Fitting a nanobody to an HDOD domain-containing protein

An isoleucine on a helix, with glutamates and arginines on either side, is the landmark of this site on an HDOD domain-containing protein from Oceanospirillales. The binder is a 115-residue nanobody. Every structure and binding outcome here comes from prediction, and none from experiment.

Target sequence: MRTLAADIMKAIEHDNLALPTLPEIALRIRQCENDPNLDIITLTRIIEHDPATSAQLLRIANSPLVRREVKVADLSKAISLLGMNYCARVAISLSTRQLFNSKNPSSEIRMREIWQHSLEVACHCYVLADKAKLVPEEAFLAGLLHKIGALPIIAMADKEDCYSLEELNTTIEKIHPMLGESILNHWQFPRSIADIPQNYCDQYRYMSSIDLCDLVTIAHNKICPEDKRLPWSDIAAIERMGWHASTVDEEFNLLAAKIELAYDIFEC

Starting nanobody: QVQLQESGGGLVQAGGSLRLSCAASGSISRFFSMTWYRQAPGKQREWVATMFRRGKIKYASSVEGRFTLSRDNAKNTVYLQMNSLKPEDTAVYYCNLFRGSRYYWGQGTQVTVSS

Predicted structure:
Amino acid sequence: MRTLAADIMKAIEHDNLALPTLPEIALRIRQCENDPNLDIITLTRIIEHDPATSAQLLRIANSPLVRREVKVADLSKAISLLGMNYCARVAISLSTRQLFNSKNPSSEIRMREIWQHSLEVACHCYVLADKAKLVPEEAFLAGLLHKIGALPIIAMADKEDCYSLEELNTTIEKIHPMLGESILNHWQFPRSIADIPQNYCDQYRYMSSIDLCDLVTIAHNKICPEDKRLPWSDIAAIERMGWHASTVDEEFNLLAAKIELAYDIFEC
Amino acid sequence: QVQLQESGGGLVQAGGSLRLSCAASGSISRFFSMTWYRQAPGKQREWVATMFRRGKIKYASSVEGRFTLSRDNAKNTVYLQMNSLKPEDTAVYYCNLFRGSRYYWGQGTQVTVSS
């Protein structure tokens, strides 16, 4: 019996595995981020061509998550209040949702499940970033993209139509790290983001200070099934977070309402 | 941990109807998706229908128009109403709930459609 993992590796070897491309809105924003003369008018013009992203930024600007006293009705004002870098990162992040799509109904369901998982990790990372003195919108992006390597695996599995859900999930866990790093490098994300798919499962990873990958490690472990969850004392990132292993669950209890708020706001 | 128990299966003549129930031991409202699968002897498990948390429902083409997926959050139960049953619908039907990193499965209920 051939395996999905063997078929994926064979496709990689023969350069026959279709990888997702960066959405055009994200590409345009990335090009503009390197321009020191980038202004609100230019960013607004790029984002306004994507009504879903525009509406989402307005929802965020008017939400308790950012707590503004002034209601905003137009995109330019929302970008001014939230900040250009914040809106650029969130727009890039949310535009990737369109990649989690398929014309095949069973593949669409698998894509939506990976998106929901990634969004849940992203929202945990967003809230954790504040505690870690990291940038929340960068942490959101890191969490959202950490499993992007699952997409070509799901597409291949549905094409063959001979693999169980359990085999698909096992293959994703085994191979997505390598594919995710490859995709994010091709999209020219910095190593702080592109290295995460291959590193977030390394519980003993050494760092001098807390980073975005550590947040993904912590968030991923938090949402894991209890029978697969690692003890917090076995996760080196917990100490870098400034937490004690015995109180991590209490820390998450204090954050639970804010995490659910972020999820409700960022969910499209 | 949530445990699922399917019921409502049985033997029915072609053209008949059955209503499957999937009772959960806890709240179903926080799950992202609620899915029915089926598996005939010697075949791969086949997707039948999925309801997402926000209400969108998708059906396999083989059952669309004949099967209806619904839920009752107060009873923590997912239902599959199966009408105009055909011998090809004979299978063990499995309920599945998903959120985050977890799939929860029931034990299955047998549906047999005689000609």

Numbering is sequential along each chain, rather than by an antibody scheme. At the start, the binder's W47, T50 and F52 gather around that isoleucine, I109. CDR3 runs past the target's E113, Q116, H117 and E120 to a loop at C224 and P225. Each round changes the running best, initially this starting design, and is judged against it.

1. Owing to F52A+G100D, the complex is predicted to weaken greatly. The binder's F52, in CDR2, lay against the target's I109 and R112, while the backbone of G100, in CDR3, hydrogen bonded to Q116 and H117. The variant cannot be placed reliably. Alanine removes a hydrophobic ring and aspartate brings negative charge near the target's E120, so either could be responsible.

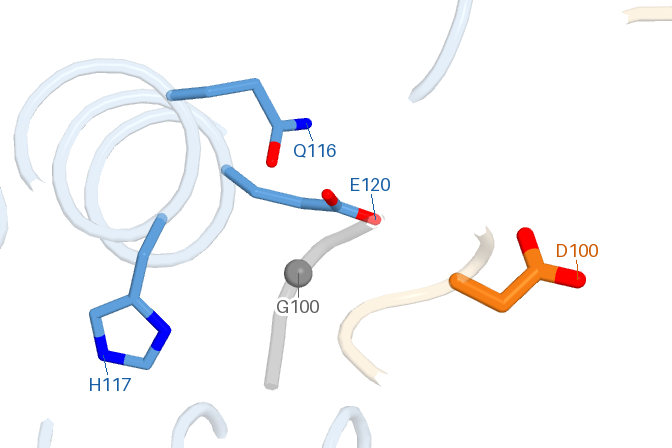
G100D near target Q116, H117 and E120, with the variant laid onto the earlier pose and, as in every close-up, the old side chain gray, the new one orange and target residues blue. In every panel, a dashed line is a polar contact in that particular model; the text goes by what most predictions agree on, which may be fewer bonds.

2. Swapping in F98Y+Y103W is expected to leave the nanobody a far weaker binder. Both original CDR3 rings rested on the target's E113, with Y103 also hydrogen bonding to it and touching L165. No trustworthy pose emerges. Both replacements are larger and tryptophan lacks the hydroxyl, so crowding or a lost hydrogen bond is plausible.

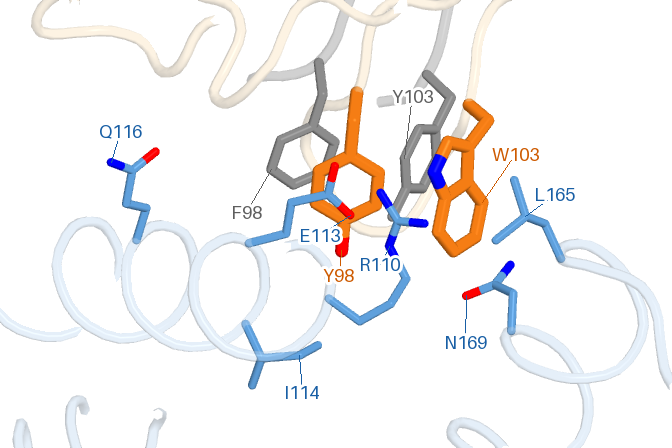
F98Y+Y103W with target R110, E113, Q116 and L165.

3. The predicted verdict on F52Y+S101V is much worse binding. Tyrosine adds a hydroxyl to the ring covering the target's I109 and R112, and valine removes the one with which S101, in CDR3, can hydrogen bond to the target's H117. With no dependable pose, I cannot separate the two effects.

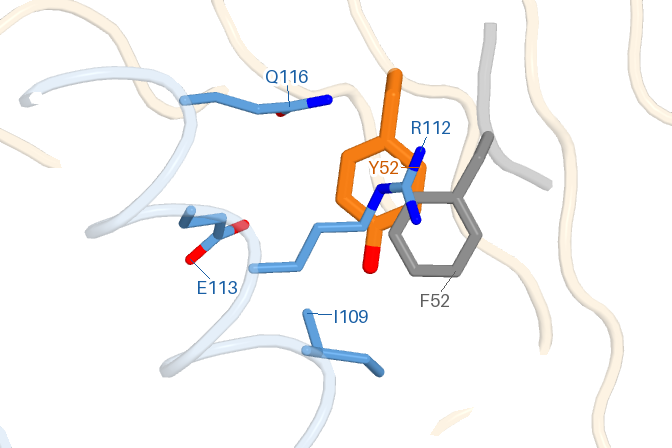
F52Y with target I109, R112, E113 and Q116.

4. With R53N+G100K, the modelled complex weakens. R53, in CDR2, only grazed the target's Y263 and E267, and asparagine makes no lasting contact. K100 trades the backbone bonds to Q116 and H117 for packing against E120 and a salt bridge to E260. That looks chemically sensible, but the pose shifts and the binder's Y37 loses its hydrogen bond to the target's R110.

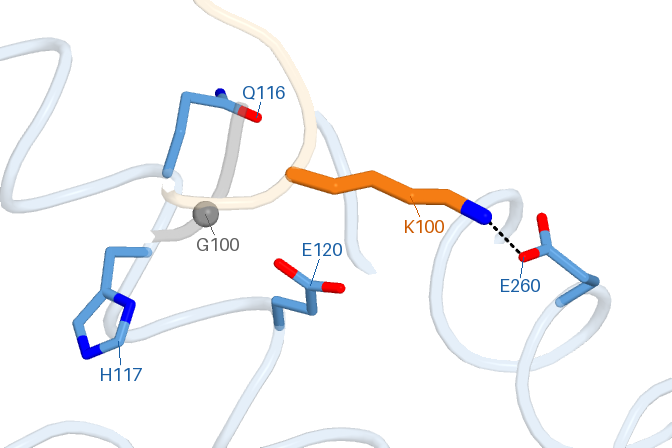
G100K with target Q116, H117, E120 and E260.

5. Swapping in S29T+G100R gives a stronger predicted binder. Position 29, in CDR1, makes no consistent contact before or after. R100 gives up glycine's backbone bonds, lies along the target's E120 and Y263, and forms salt bridges with E120 and E260. Its long reach and broad charged tip suit this acidic patch, making it the likelier contributor, though it is not tested alone. Both changes enter the running best.

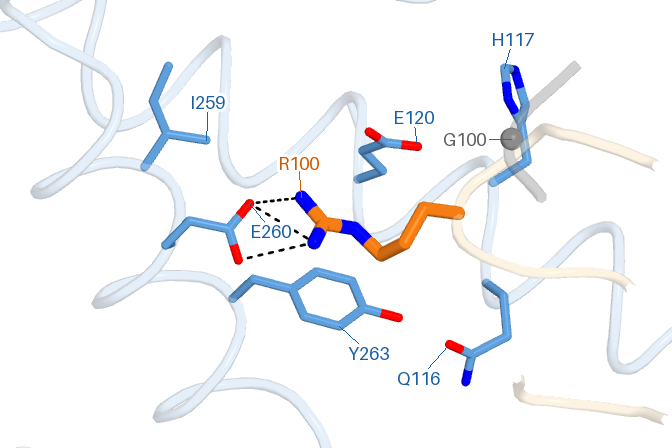
G100R with target Q116, H117, E120, E260 and Y263.

6. For S101N+R102Y, the computed verdict is much worse binding. S101 hydrogen bonded to the target's H117 and E120; asparagine still touches H117 but bonds to K147 instead. R102 bonded to the backbone of the target's I223 and C224, whereas tyrosine merely leans on C224, P225 and K228. The binder's R100 also loses its bridge to E260, which suggests that these CDR3 neighbours hold one another in place.

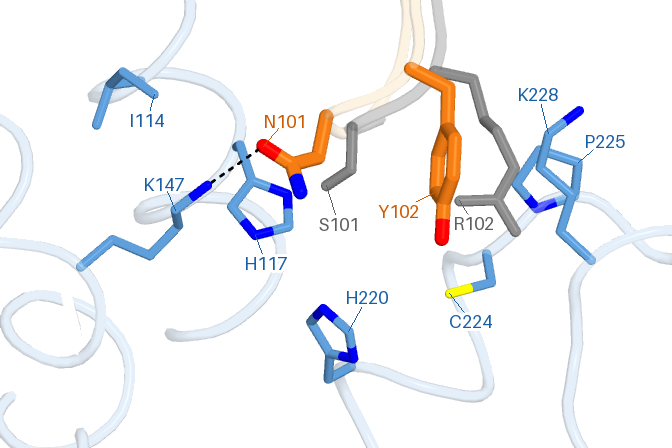
S101N+R102Y with target H117, K147, C224, P225 and K228, the old binder laid onto the new pose.

7. Owing to R53N+R54D, the complex is predicted to weaken. In the running best, R53 forms a salt bridge with the target's E267, which asparagine only brushes. Its CDR2 neighbour R54 hydrogen bonded to the backbone of the target's C268, and aspartate pairs with R112 instead. The new bridge apparently fails to make up for what is lost.

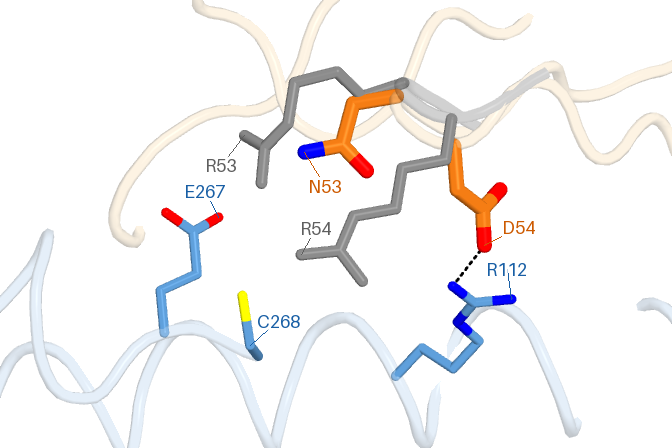
R53N+R54D with target R112, E267 and C268.

8. Swapping in R54D+R99Y should leave predicted binding about the same. D54 again exchanges the target's C268 for R112, while tyrosine in CDR3 drops R99's salt bridge and scarcely reaches E260. Unless the effects cancel, both arginines are replaceable, which points to R53N as the cost in round 7. The running best is kept.

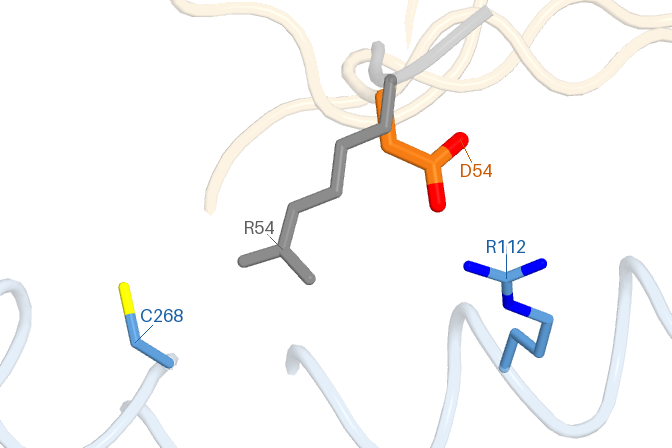
R54D with target R112 and C268.

9. The modelled verdict on R54K+S101G is much worse binding. K54 leaves the target's C268 for a salt bridge with E267, and glycine loses serine's hydrogen bonds to H117 and E120. The pose shifts, breaking the bridge from the binder's K56 to the target's E108. Since position 54 seemed to tolerate aspartate, I suspect the missing serine and the flexibility glycine adds.

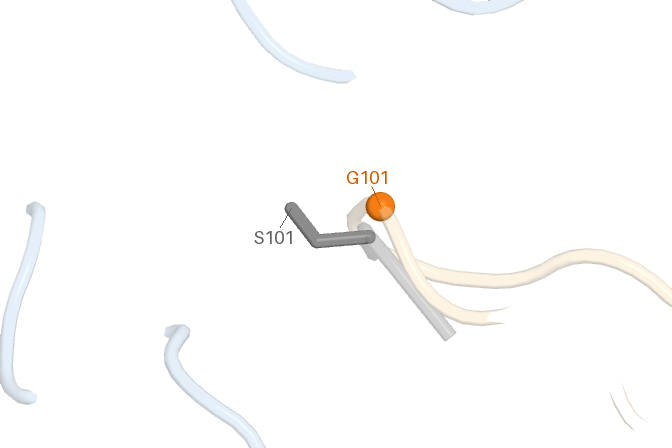
S101G, with the old binder laid onto the new pose and no target residue near enough to draw.

10. With K56Y+Y103L, the computed complex weakens greatly. K56, in CDR2, paired with the target's E108, albeit close to the like charge of R112, and Y103 hydrogen bonded to E113. The variant finds no convincing placement. Tyrosine cannot form that salt bridge, nor leucine that hydrogen bond, so both changes are suspect.

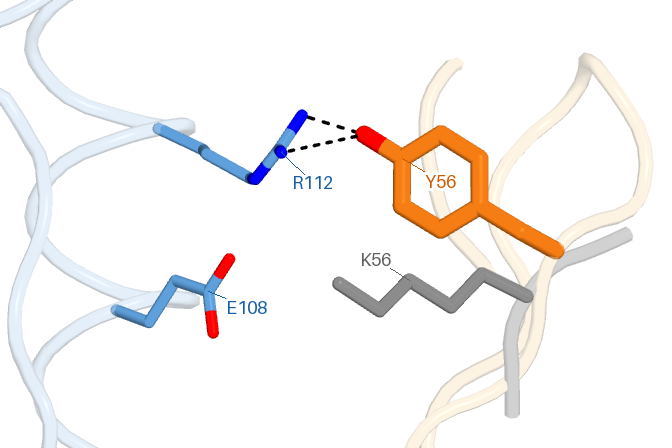
K56Y with target E108 and R112.

11. Swapping in R53Y+R54D leaves a far weaker predicted binder. D54 pairs with the target's R112 once more, but Y53 abandons E267 to lie against Q116. The pose moves, and the binder's F32 comes away from R112, E113 and Q116. Taken with rounds 7 and 8, this suggests that position 53 is best left as arginine.

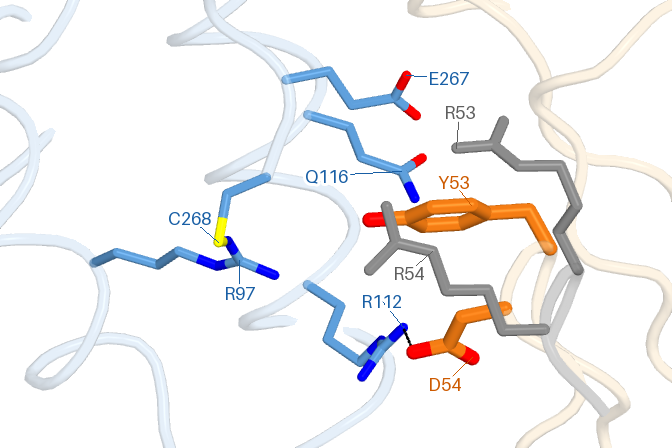
R53Y+R54D with target R112, Q116, E267 and C268.

12. For R54Y+R100L, the predicted verdict is much worse binding. The changes remove the arginine that bonded to the target's C268 and the one that bridged E120 and E260, and no reliable pose remains. Leucine has no charge to offer those glutamates and is the likelier problem, although a bulky ring at 54 may also hurt.

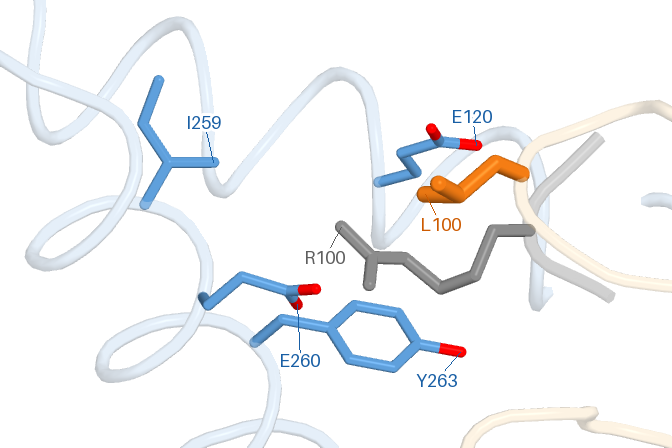
R100L with target E120, I259, E260 and Y263.

13. Owing to R54L+R102N, the modelled complex weakens. L54 loses the bond to the target's C268 and finds no stable partner. N102 only skims the target's I223 and P225, probably too short for the backbone bonds arginine made to that loop. The binder's K56 also loses its bridge to E108.

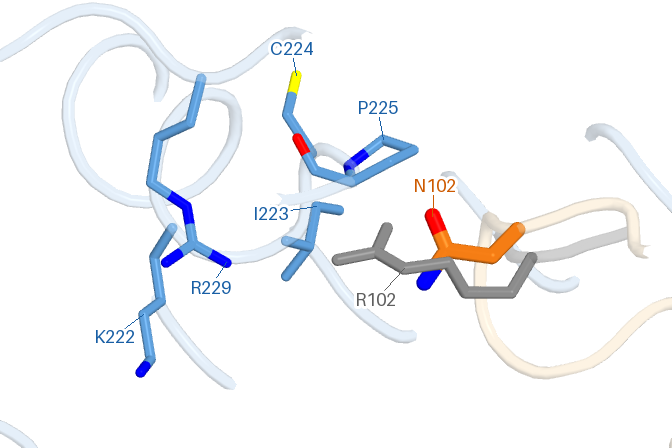
R102N with target I223, C224, P225 and R229.

14. Swapping in T50N+K58L is expected to make the nanobody a stronger binder. In CDR2, N50 touches the target's I109 as threonine did. K58 lay against P105 and formed a salt bridge with E108; leucine gives up the bridge and covers P105, E108 and I109. Fuller hydrophobic cover plausibly outweighs an exposed ion pair, though N50 may contribute. Elsewhere, the binder's F52 gains contact with E108 and R100 loses its bridge to E120. Both changes carry forward.

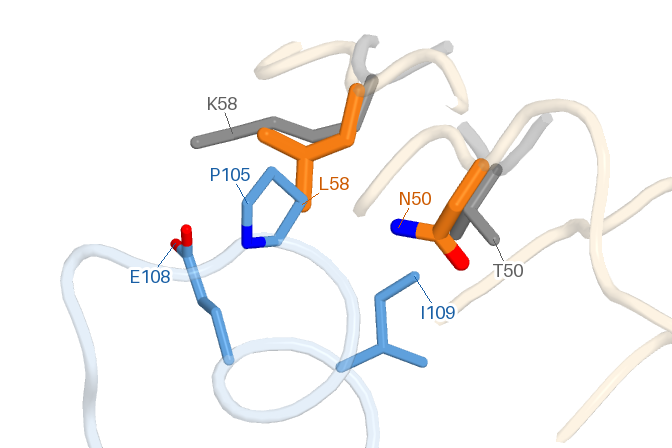
T50N+K58L with target P105, E108 and I109.

15. The computed verdict on S33K+Y103K is much worse binding. S33, in CDR1, and Y103 both hydrogen bonded to the target's E113, and both lysines form salt bridges with it. The contacts alone do not explain the drop. Crowding positive charges around one glutamate, near the target's R110, may be costly, as may losing the ring.

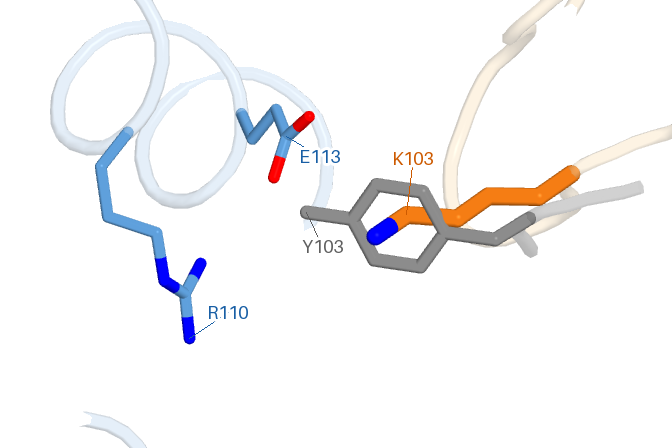
Y103K with target R110 and E113.

16. With K56Y+R102K, the complex is predicted to weaken greatly. Y56 loses the bridge to the target's E108 and hardly meets R112. K102 keeps the charge but loses the backbone bonds to I223 and C224, only grazing that loop. With rounds 6 and 13, this suggests that arginine's hydrogen-bonding tip matters there, though K56Y may share the blame.

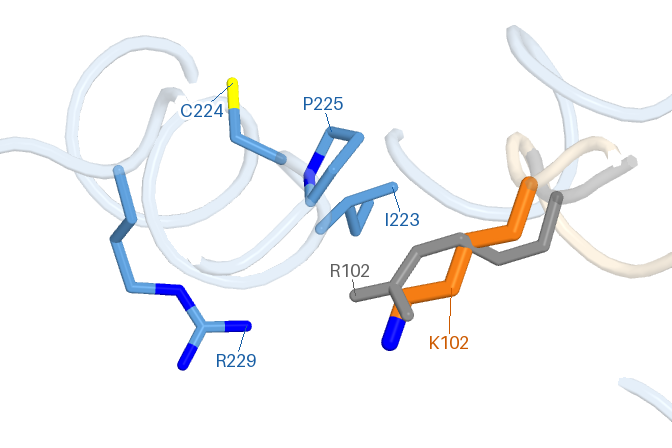
R102K with target I223, C224, P225 and R229.

The best design overall comes from round 14 and carries S29T+T50N+K58L+G100R. It is predicted to bind far better than the start, with a confidently modelled interface.

Final nanobody: QVQLQESGGGLVQAGGSLRLSCAASGSITRFFSMTWYRQAPGKQREWVANMFRRGKILYASSVEGRFTLSRDNAKNTVYLQMNSLKPEDTAVYYCNLFRRSRYYWGQGTQVTVSS

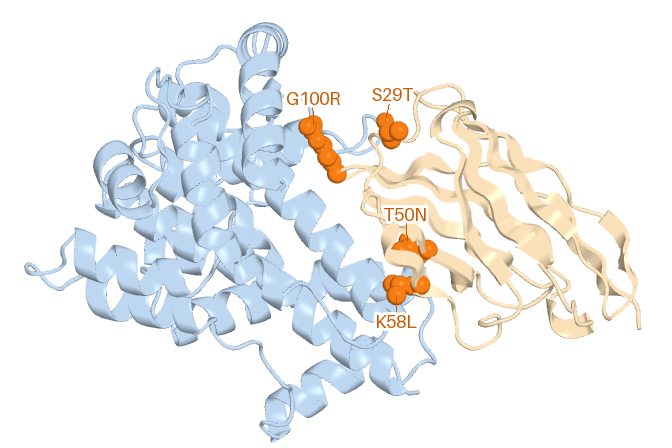
The final complex, with the target pale blue, the binder pale orange and side chains that differ from the start as orange spheres.

Because changes came in pairs, the preferences of single positions remain inferences. Around the target's P105 and I109, the predictions favor hydrophobic cover from the binder's W47, F52 and L58, with N50 alongside and K56 reaching E108. At the target's E113 they favor neutral hydrogen bonds from S33 and Y103, with F98 lying against it. The target's H117 and E120 suit a small polar serine at binder position 101.

The predictions also favor arginine at binder position 100 for the target's E260 and Y263, at 53 for E267, and at 102 for the backbone of I223 and C224. Binder positions 54 and 99 look more negotiable, at least as aspartate and tyrosine together. The things to avoid appear to be acidic or purely hydrophobic side chains at 100, larger rings or added lysines around the target's E113, and the loss of F52, K56 or S101. Lysine is no assured substitute for arginine, and a new salt bridge does not by itself mean better predicted binding.